# Designing a minibinder against a ubiquitin-like protein

The surface this binder covers is a patch of beta sheet and its bordering loops on a ubiquitin-like protein from Eumetazoa. It presents hydrophobic side chains, a histidine and stretches of exposed backbone. The 70-residue minibinder meets it with its second and third helices and the loop between them. Every structure and binding outcome here is a computed prediction, and none is measured.

Target sequence: MGKGINLRLILVTGKTKEYLFSTNDSAADIAQHVFDNWPDEWSEEAVTKAEILRLIYQGRFLHGNVTLGALGLPLGKTTVMHLVPRENLPEPNSHDQQQKSKNGSRRCCSTSCCIL

Starting binder sequence: SSDSLDERALRALIAEIADGAKSLPPDKREAAERFIADVKMMKSPEDIREGKRAARLFKEKLVGAAASSS

Structure prediction before any mutation:
Amino acid sequence: MGKGINLRLILVTGKTKEYLFSTNDSAADIAQHVFDNWPDEWSEEAVTKAEILRLIYQGRFLHGNVTLGALGLPLGKTTVMHLVPRENLPEPNSHDQQQKSKNGSRRCCSTSCCIL
Amino acid sequence: SSDSLDERALRALIAEIADGAKSLPPDKREAAERFIADVKMMKSPEDIREGKRAARLFKEKLVGAAASSS
Repeated sequence: MGKGINLRLILVTGKTKEYLFSTNDSAADIAQHVFDNWPDEWSEEAVTKAEILRLIYQGRFLHGNVTLGALGLPLGKTTVMHLVPRENLPEPNSHDQQQKSKNGSRRCCSTSCCIL
Repeated sequence: SSDSLDERALRALIAEIADGAKSLPPDKREAAERFIADVKMMKSPEDIREGKRAARLFKEKLVGAAASSS
């Protein structure tokens, strides 16, 4: 009813499996879901963290925040993507190195206005 | 761009995968051809660098593993 997007994921070994997602699922959500529901048939390709998994669609590695709705994927049709692991362990995303959002709150020494 | 080394490496890997795909069964050959089409469309330096790494793994696991069956 509300799901609608069928992804066929292809591993570098050529193994495939289909998963059902919604337009609100992001690439990171997809990677996490596949990691949590890893097929027994894919045991040789298992990874240690969901963050190792990347999706390739139409010549782009999908950034973790890109949703399927943003890609405009057709509902009710199968879309093919490649699911590939990163070469090395994923570095922390920017959640702890995110911008501090604290702009320079004060004019520390603005005595220059009376200098002379 | 100054990262043409990654582009050259990726292009070489694409050629190797395309050549190896000729010996693959139809379903694996389609997977290889689809992968090649995707990496050929990569434009950003980050995608090209990551695509090179993915192509190396793809060649090793799909093409290399299947080569003995031909």

In the starting model, binder helix 2 runs past target Val80, His82 and Ile56 to the turn at Gln58 and Gly59. Helix 3 crosses target Phe61, Val84 and Pro85 on its way to the loop at Val12 and Thr13. All mutations are in the binder. Each mutant is made from, and compared with, the best design so far, called the reference.

## The sheet around target His82 and Val84

The first mutant combines A54L and L57Y in helix 3, where Ala54 rests against target Val84 and Leu57 against Val12 and Pro85. Its predicted grip on the target is looser than before, so the starting design stays the reference. Both new side chains keep those partners, and Leu54 also reaches target Phe61. On helix 2, Asp38 gains a hydrogen bond to target His82, but Arg34 leaves target Val80, and Phe35 loses its packing and backbone hydrogen bond with His82. The added bulk on one helix may unseat the other.

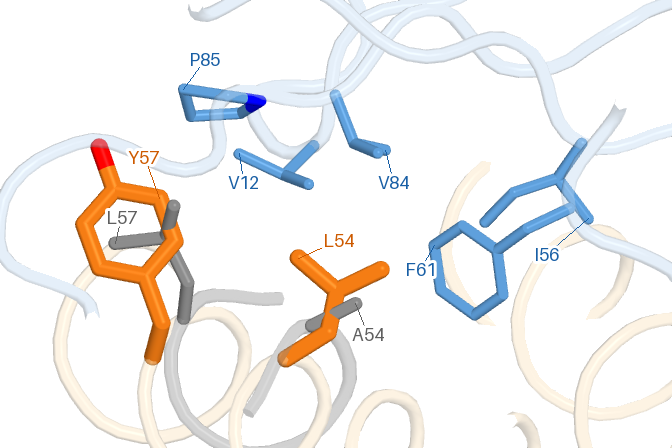
A54L and L57Y near target Val12, Phe61, Val84 and Pro85, with old side chains in gray, new ones in orange and target residues in blue. Throughout, dashed lines are the polar contacts of just the one model drawn; only those that persist from model to model count as bonds in the text.

R34H and A54V replace the binder arginine lying against target Val80 and the alanine against Val84. Predicted affinity is higher, and this mutant becomes the reference. His34 keeps the Val80 contact, adds target Ile10 and His82, and hydrogen-bonds to the latter. Val54 spans target Phe61 and Val84, while binder Arg53 gains contact with target Arg86 and a bond to the Pro85 backbone. Asp38 loses its bond to target Gly59. Valine may fill the space without the crowding of leucine, though either mutation could account for the gain.

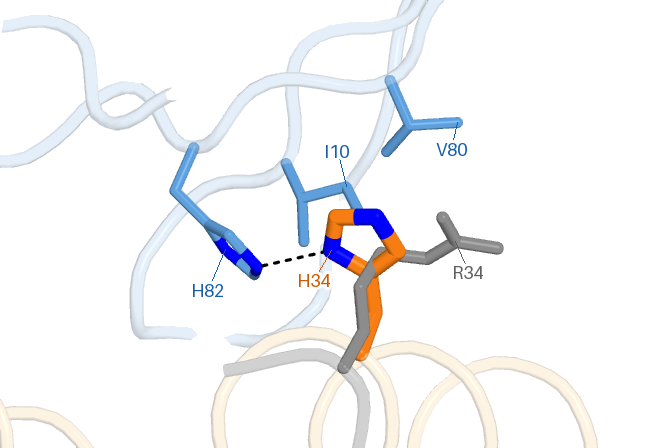
R34H beside target Ile10, Val80 and His82.

## The periphery and the target loop at Val12 and Thr13

The binder is next altered by D27E in helix 2 and S68A in the tail, at positions with no lasting target contact. Its modelled grip stays as it was, and neither mutation is kept. The new residues also make no stable contact, which probably explains the result, although binder Asp38 picks up contacts with target Gln58 and Gly59.

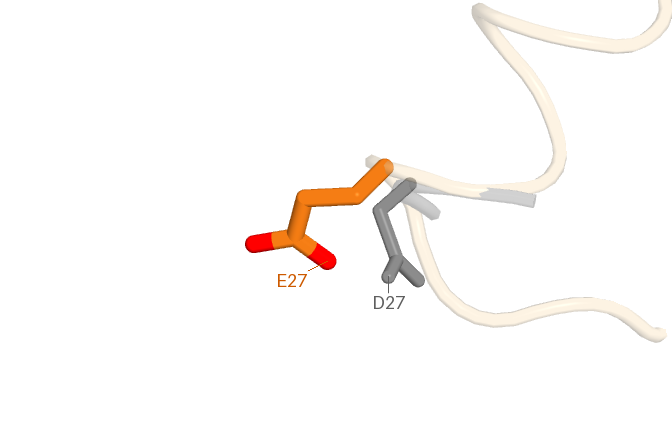
D27E, with no target residue near enough to draw.

D27E is then paired with L62N, which replaces a helix 3 leucine touching target Thr13. The predicted grip is no tighter or looser, and the reference stands. Asn62 stays against Thr13 and hydrogen-bonds to the target Val12 backbone. An amide suits exposed backbone, but the new bond may only repay the cost of displacing water.

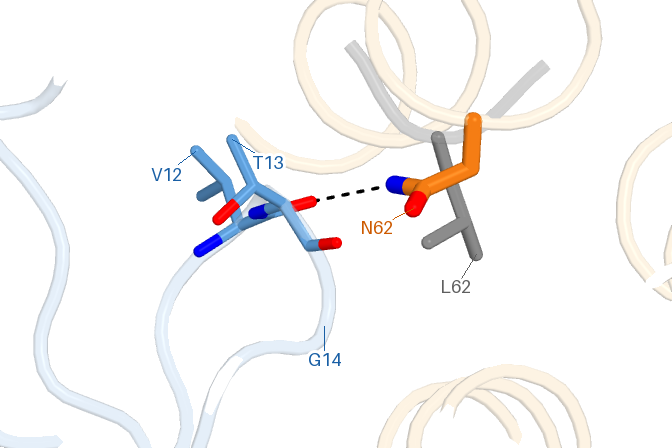
L62N beside target Val12, Thr13 and Gly14.

D6N in helix 1, again with D27E, changes aspartates that do not engage the target. Computed affinity is similar to that of the reference, which is retained. Neither replacement finds a partner, so the charge at binder position 6 appears to matter little.

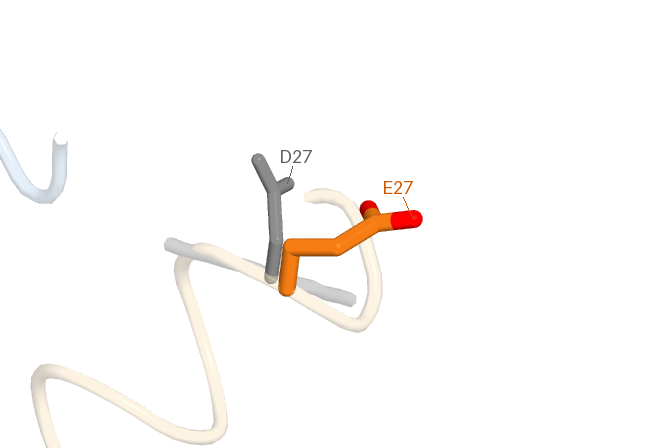
D27E, shown without target residues because none lies close enough.

A31R and L62T alter a helix 2 alanine that sits against target Gly14 and the leucine against Thr13. The predicted grip is thereby loosened, and both are dropped. Arg31 stretches over target Ile10, Gly14 and Thr16 and bonds to the Gly14 backbone. Thr62 bonds to the target Val12 backbone but gives up Thr13. Binder Phe35 also loses its backbone bond to target His82, so making room for arginine may shift helix 2, although its effect cannot be separated from that of the threonine.

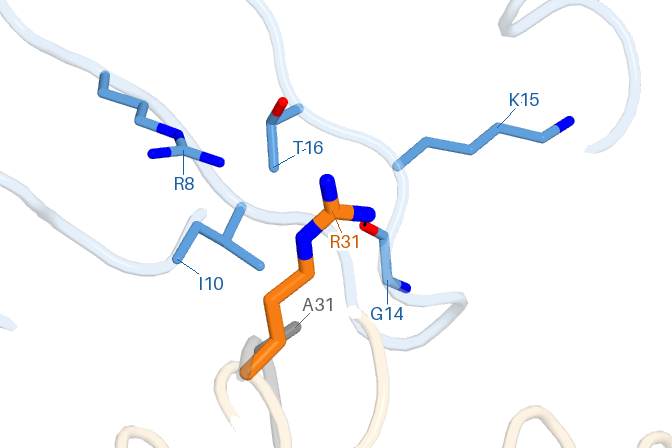
A31R among target Arg8, Ile10, Gly14, Lys15 and Thr16.

## Helix 2 and the target turn at Gln58 and Gly59

K28Q and M41S replace a lysine that grazes target Thr13 and a methionine that leans on Gln58. The modelled grip is neither tighter nor looser, so the reference is unchanged. Gln28 has no steady partner, and Ser41 only brushes target Gln58 and Gly59. Binder Asp38 moves its packing from target His82 to Gln58, perhaps making up for the missing methionine.

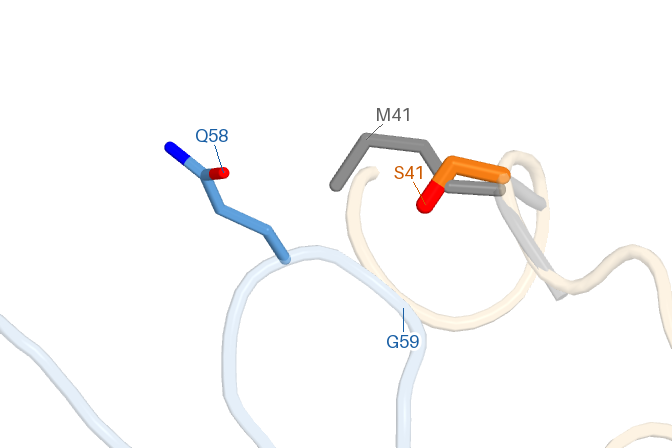
M41S beside target Gln58 and Gly59.

S4E changes a binder residue outside the interface, while D38S shortens the aspartate lying against target Ile56 and His82. Predicted affinity is similar, and neither is carried forward. Glu4 stays unengaged. Ser38 exchanges the packing for hydrogen bonds to the target Gly59 backbone, and binder Leu62 slips off target Thr13. The gains and losses plausibly cancel.

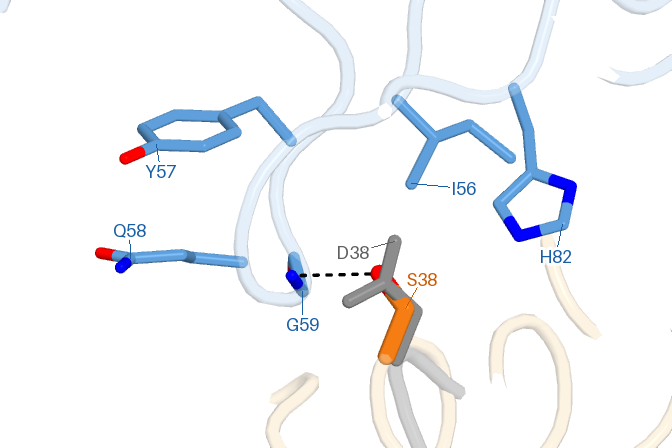
D38S with target Ile56, Gln58, Gly59 and His82.

The binder is altered by F35K, D38H and L62I together. Phe35 lies against target His82 and shares a backbone hydrogen bond with it, Asp38 touches Ile56 and His82, and Leu62 touches Thr13. The predicted grip is greatly loosened, and the mutant is discarded. It cannot be placed reliably on the target, so no new contacts can be described. One possibility is that a charged lysine is poorly tolerated where an aromatic ring covered the sheet, but the other mutations may contribute.

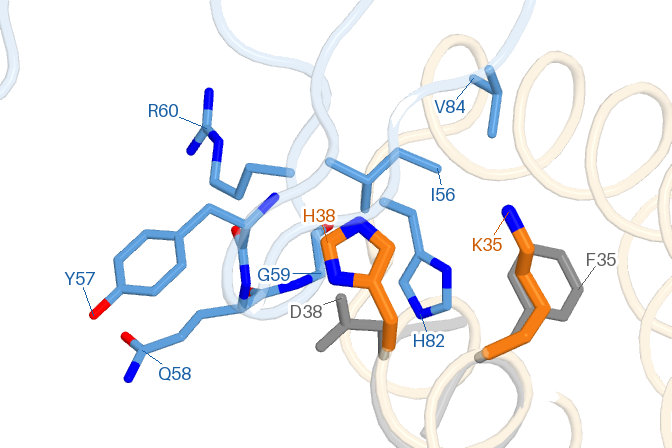
D38H and F35K, with the mutant laid onto the earlier design's pose, near target Ile56, Gln58, Gly59, His82 and Val84.

D38T again replaces the aspartate against target Ile56 and His82. It comes with R53H in helix 3, where the arginine bonds to the target Pro85 backbone and lies along Arg86 and Glu87. The expected grip is no tighter or looser, and the reference holds. Thr38 bonds to the backbone of target Gln58 and Gly59 but, like serine, loses the packing. His53 keeps only target Glu87, whose backbone gains a bond from binder Glu50. This looks like another even exchange.

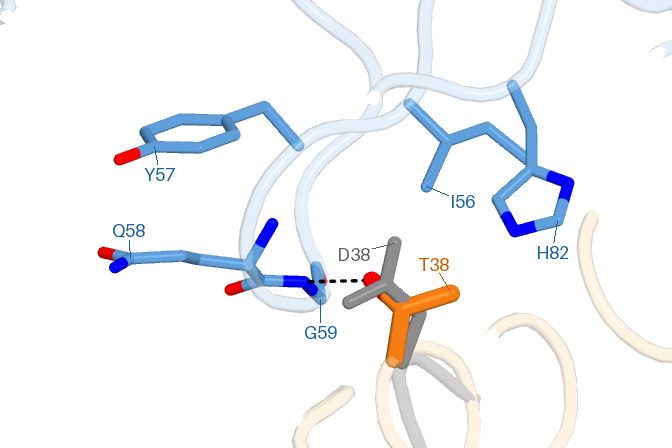
D38T with target Ile56, Gln58, Gly59 and His82.

## Target Phe61 and the flanking loops

M42I changes the binder loop methionine that spans target Ile56, Gly59 and Phe61. Alongside it, K61L replaces a lysine touching target Val12 and Thr13, and L62F the leucine on Thr13. Predicted affinity is lower than for the reference, and the set is dropped. Of their target partners, Ile42 keeps only Gly59 and Leu61 only Thr13, while Phe62 covers Thr13 and Gly14. Short, branched isoleucine probably lacks the reach of methionine across the hydrophobic patch, though it is not tested alone.

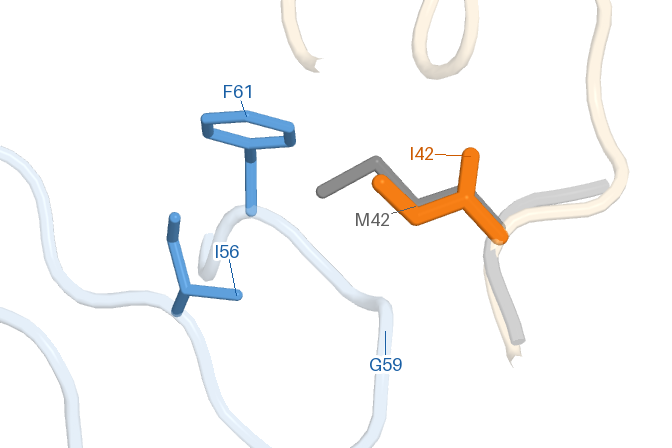
M42I beside target Ile56, Gly59 and Phe61.

K28S and R53Y alter the lysine at the fringe of target Thr13 and the arginine running from target Pro85 to Glu87. The modelled grip is left as it was, and so is the reference. Ser28 makes no stable contact. Tyr53 lies along target Arg86 and Glu87 without the bond to Pro85, which suggests that this bond is dispensable.

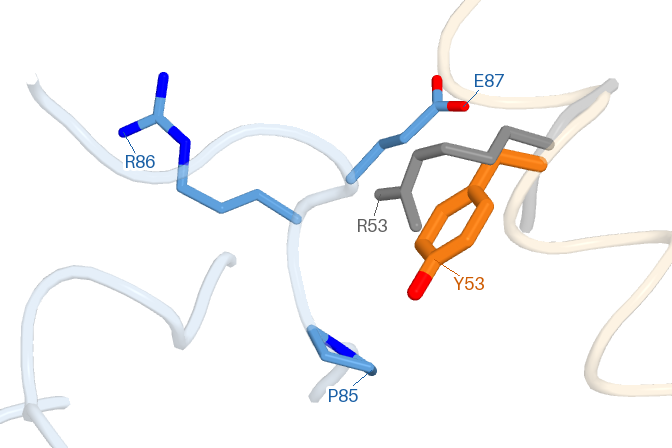
R53Y alongside target Pro85, Arg86 and Glu87.

## Around target Ile56, and the binder's ends

K28E, A31T and D38R all fall in helix 2, where Lys28 skims target Thr13, Ala31 meets Gly14, and Asp38 meets Ile56 and His82. The predicted grip is looser than before, and none is kept. Glu28 has no steady contact, and Thr31 and Arg38 make only glancing ones, although binder Glu50 gains a salt bridge to target Arg54. The larger side chains at 31 and 38 may keep the helix from settling on the sheet.

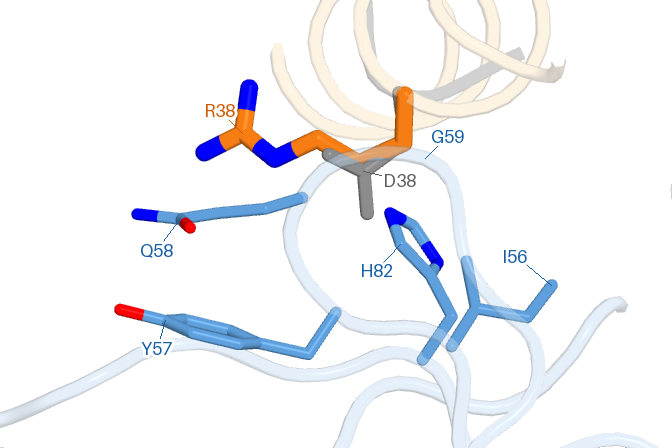
D38R with target Ile56, Gln58, Gly59 and His82.

D3E, at a position with no regular contact, is combined with D38Q and L62N, whose old residues touch target Ile56 and His82, and Thr13, respectively. Computed affinity is higher, and all three enter the reference. Gln38 rests on Ile56 while bonding to the backbone of target Gln58 and Gly59. Asn62 keeps Thr13 and again bonds to the target Val12 backbone, and Glu3 stays free. Binder Arg53 lets go of target Pro85 and Arg86, and Lys61 of Val12.

Since L62N made little difference earlier, glutamine is the likeliest contributor: it is uncharged and combines the backbone bonding of serine or threonine with the packing they lack. No mutant isolates it, however, and Asp38 makes the same contacts in the starting model.

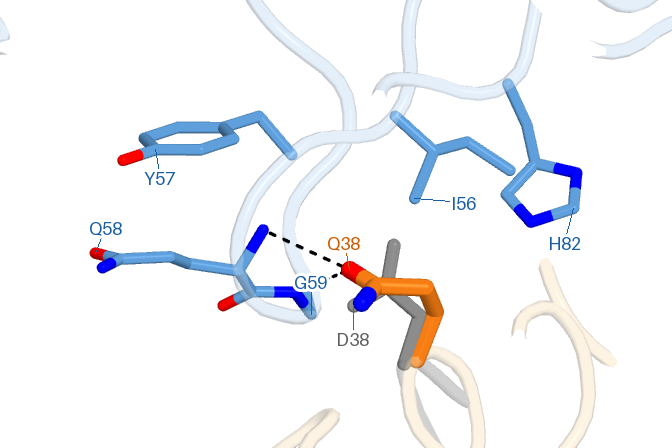
D38Q with target Ile56, Gln58, Gly59 and His82.

The binder's ends are altered by S2I and S70Q, replacing serines with no persistent target contact. The predicted grip is thereby tightened, and this mutant becomes the reference. Neither new residue settles against the target, so the contacts do not explain the gain.

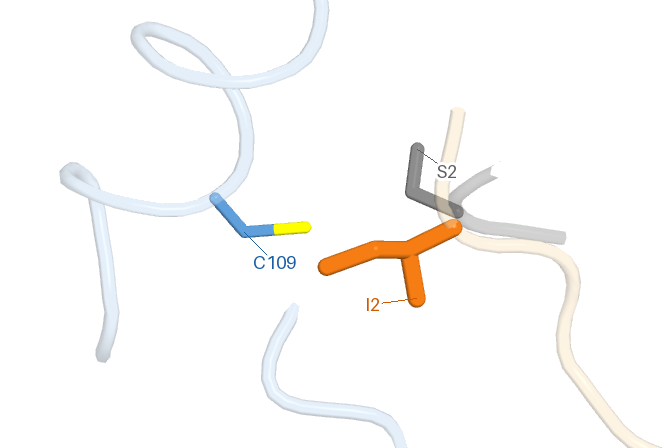
S2I, with the old binder laid onto the new pose, near target Cys109.

## Across the sheet from target Phe61 to His82

E50L and F58H change helix 3 residues that lie against target Phe61 and Val12, respectively. The modelled grip is no tighter or looser, and the pair is not adopted. Each replacement keeps its partner, suggesting that these sites accept varied chemistry. Elsewhere, binder Lys61 regains target Val12, and Phe35 loses its backbone bond to target His82.

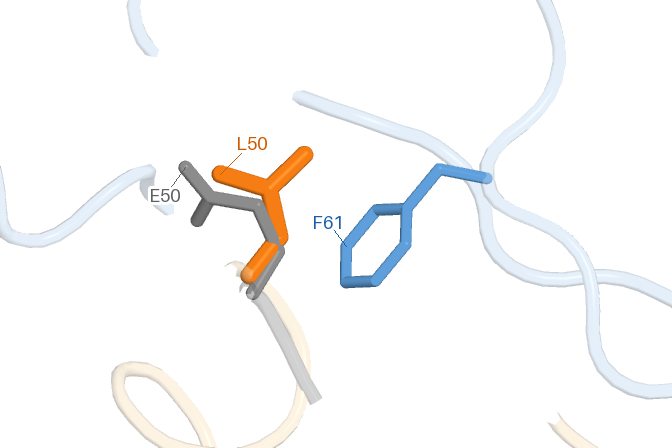
E50L beside target Phe61.

A31L, H34S and M42S come together. Ala31 now lightly brushes target Ile10, Gly14 and His82, His34 touches Val80 and bonds to His82, and Met42 covers Ile56, Gly59 and Phe61. Predicted affinity is lower, so the reference stays. Leu31 meets target Gly14, Ser34 bonds to His82, and Ser42 bonds to the Gly59 backbone, but neither serine keeps the old packing. Binder Phe35 also loses target His82, and Gln38 moves from Ile56 to His82. New contacts from binder Asp47 to target Arg60 and the Phe61 backbone apparently cannot offset the poorer coverage of the sheet.

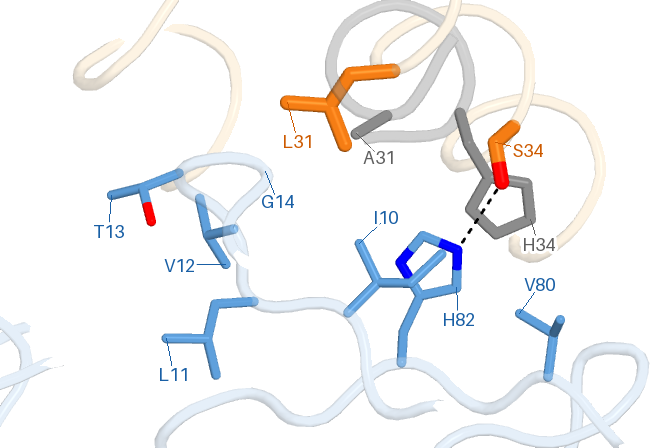
A31L and H34S near target Ile10, Gly14, Val80 and His82.

P25S and F35L alter a loop proline with no steady target contact and the phenylalanine against target His82. The predicted grip is kept as it was, and the reference is retained. Ser25 stays unengaged, Leu35 preserves both the packing and the backbone bond with His82, and binder His34 regains target Ile10. A hydrophobic side chain seems sufficient at 35, even without a ring.

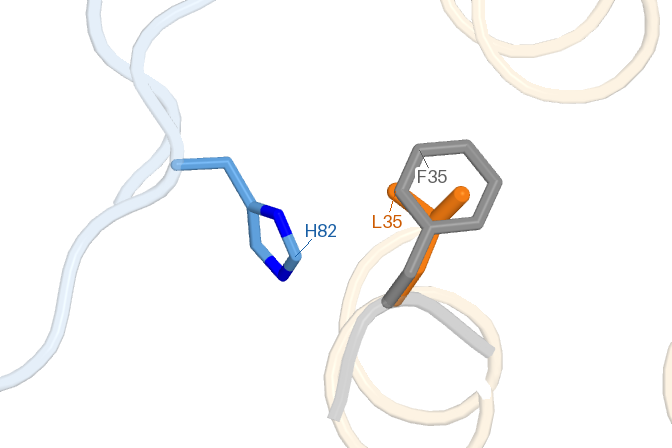
F35L beside target His82, with the old binder laid onto the new pose.

## The whole interface

The best design carries S2I, D3E, R34H, D38Q, A54V, L62N and S70Q. It is predicted to bind far better than the start, and its interface is modelled with confidence.

Final binder sequence: SIESLDERALRALIAEIADGAKSLPPDKREAAEHFIAQVKMMKSPEDIREGKRVARLFKEKNVGAAASSQ

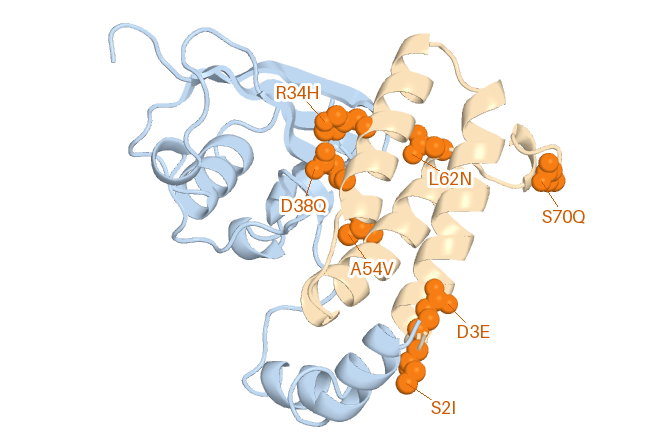
The final complex, with the target in pale blue, the binder in pale orange and side chains that differ from the start as orange spheres.

The predictions favor a binder that covers the sheet closely and offers hydrogen bonds to exposed backbone at its edges. Because mutations come in groups, the preferences at single positions are inferences. On helix 2, they point to histidine at 34 against target Val80 and His82, phenylalanine or leucine at 35 against His82, and glutamine at 38 reaching both Ile56 and the backbone of Gln58 and Gly59. Methionine at 42 and valine at 54 cover target Ile56, Phe61 and Val84. Binder Leu57 and Phe58 lie against target Val12, and asparagine at 62 suits that loop's backbone. Binder positions 28, 41, 50, 53 and 58 appear more tolerant of change.

The predictions disfavor mutants that enlarge binder Ala31, replace Met42 with a side chain of shorter reach, add bulk at 54 and 57 together, or carry lysine at 35 or arginine or histidine at 38. Extra contacts at one site tend not to help when they come at the expense of the close fit of helix 2 against the sheet.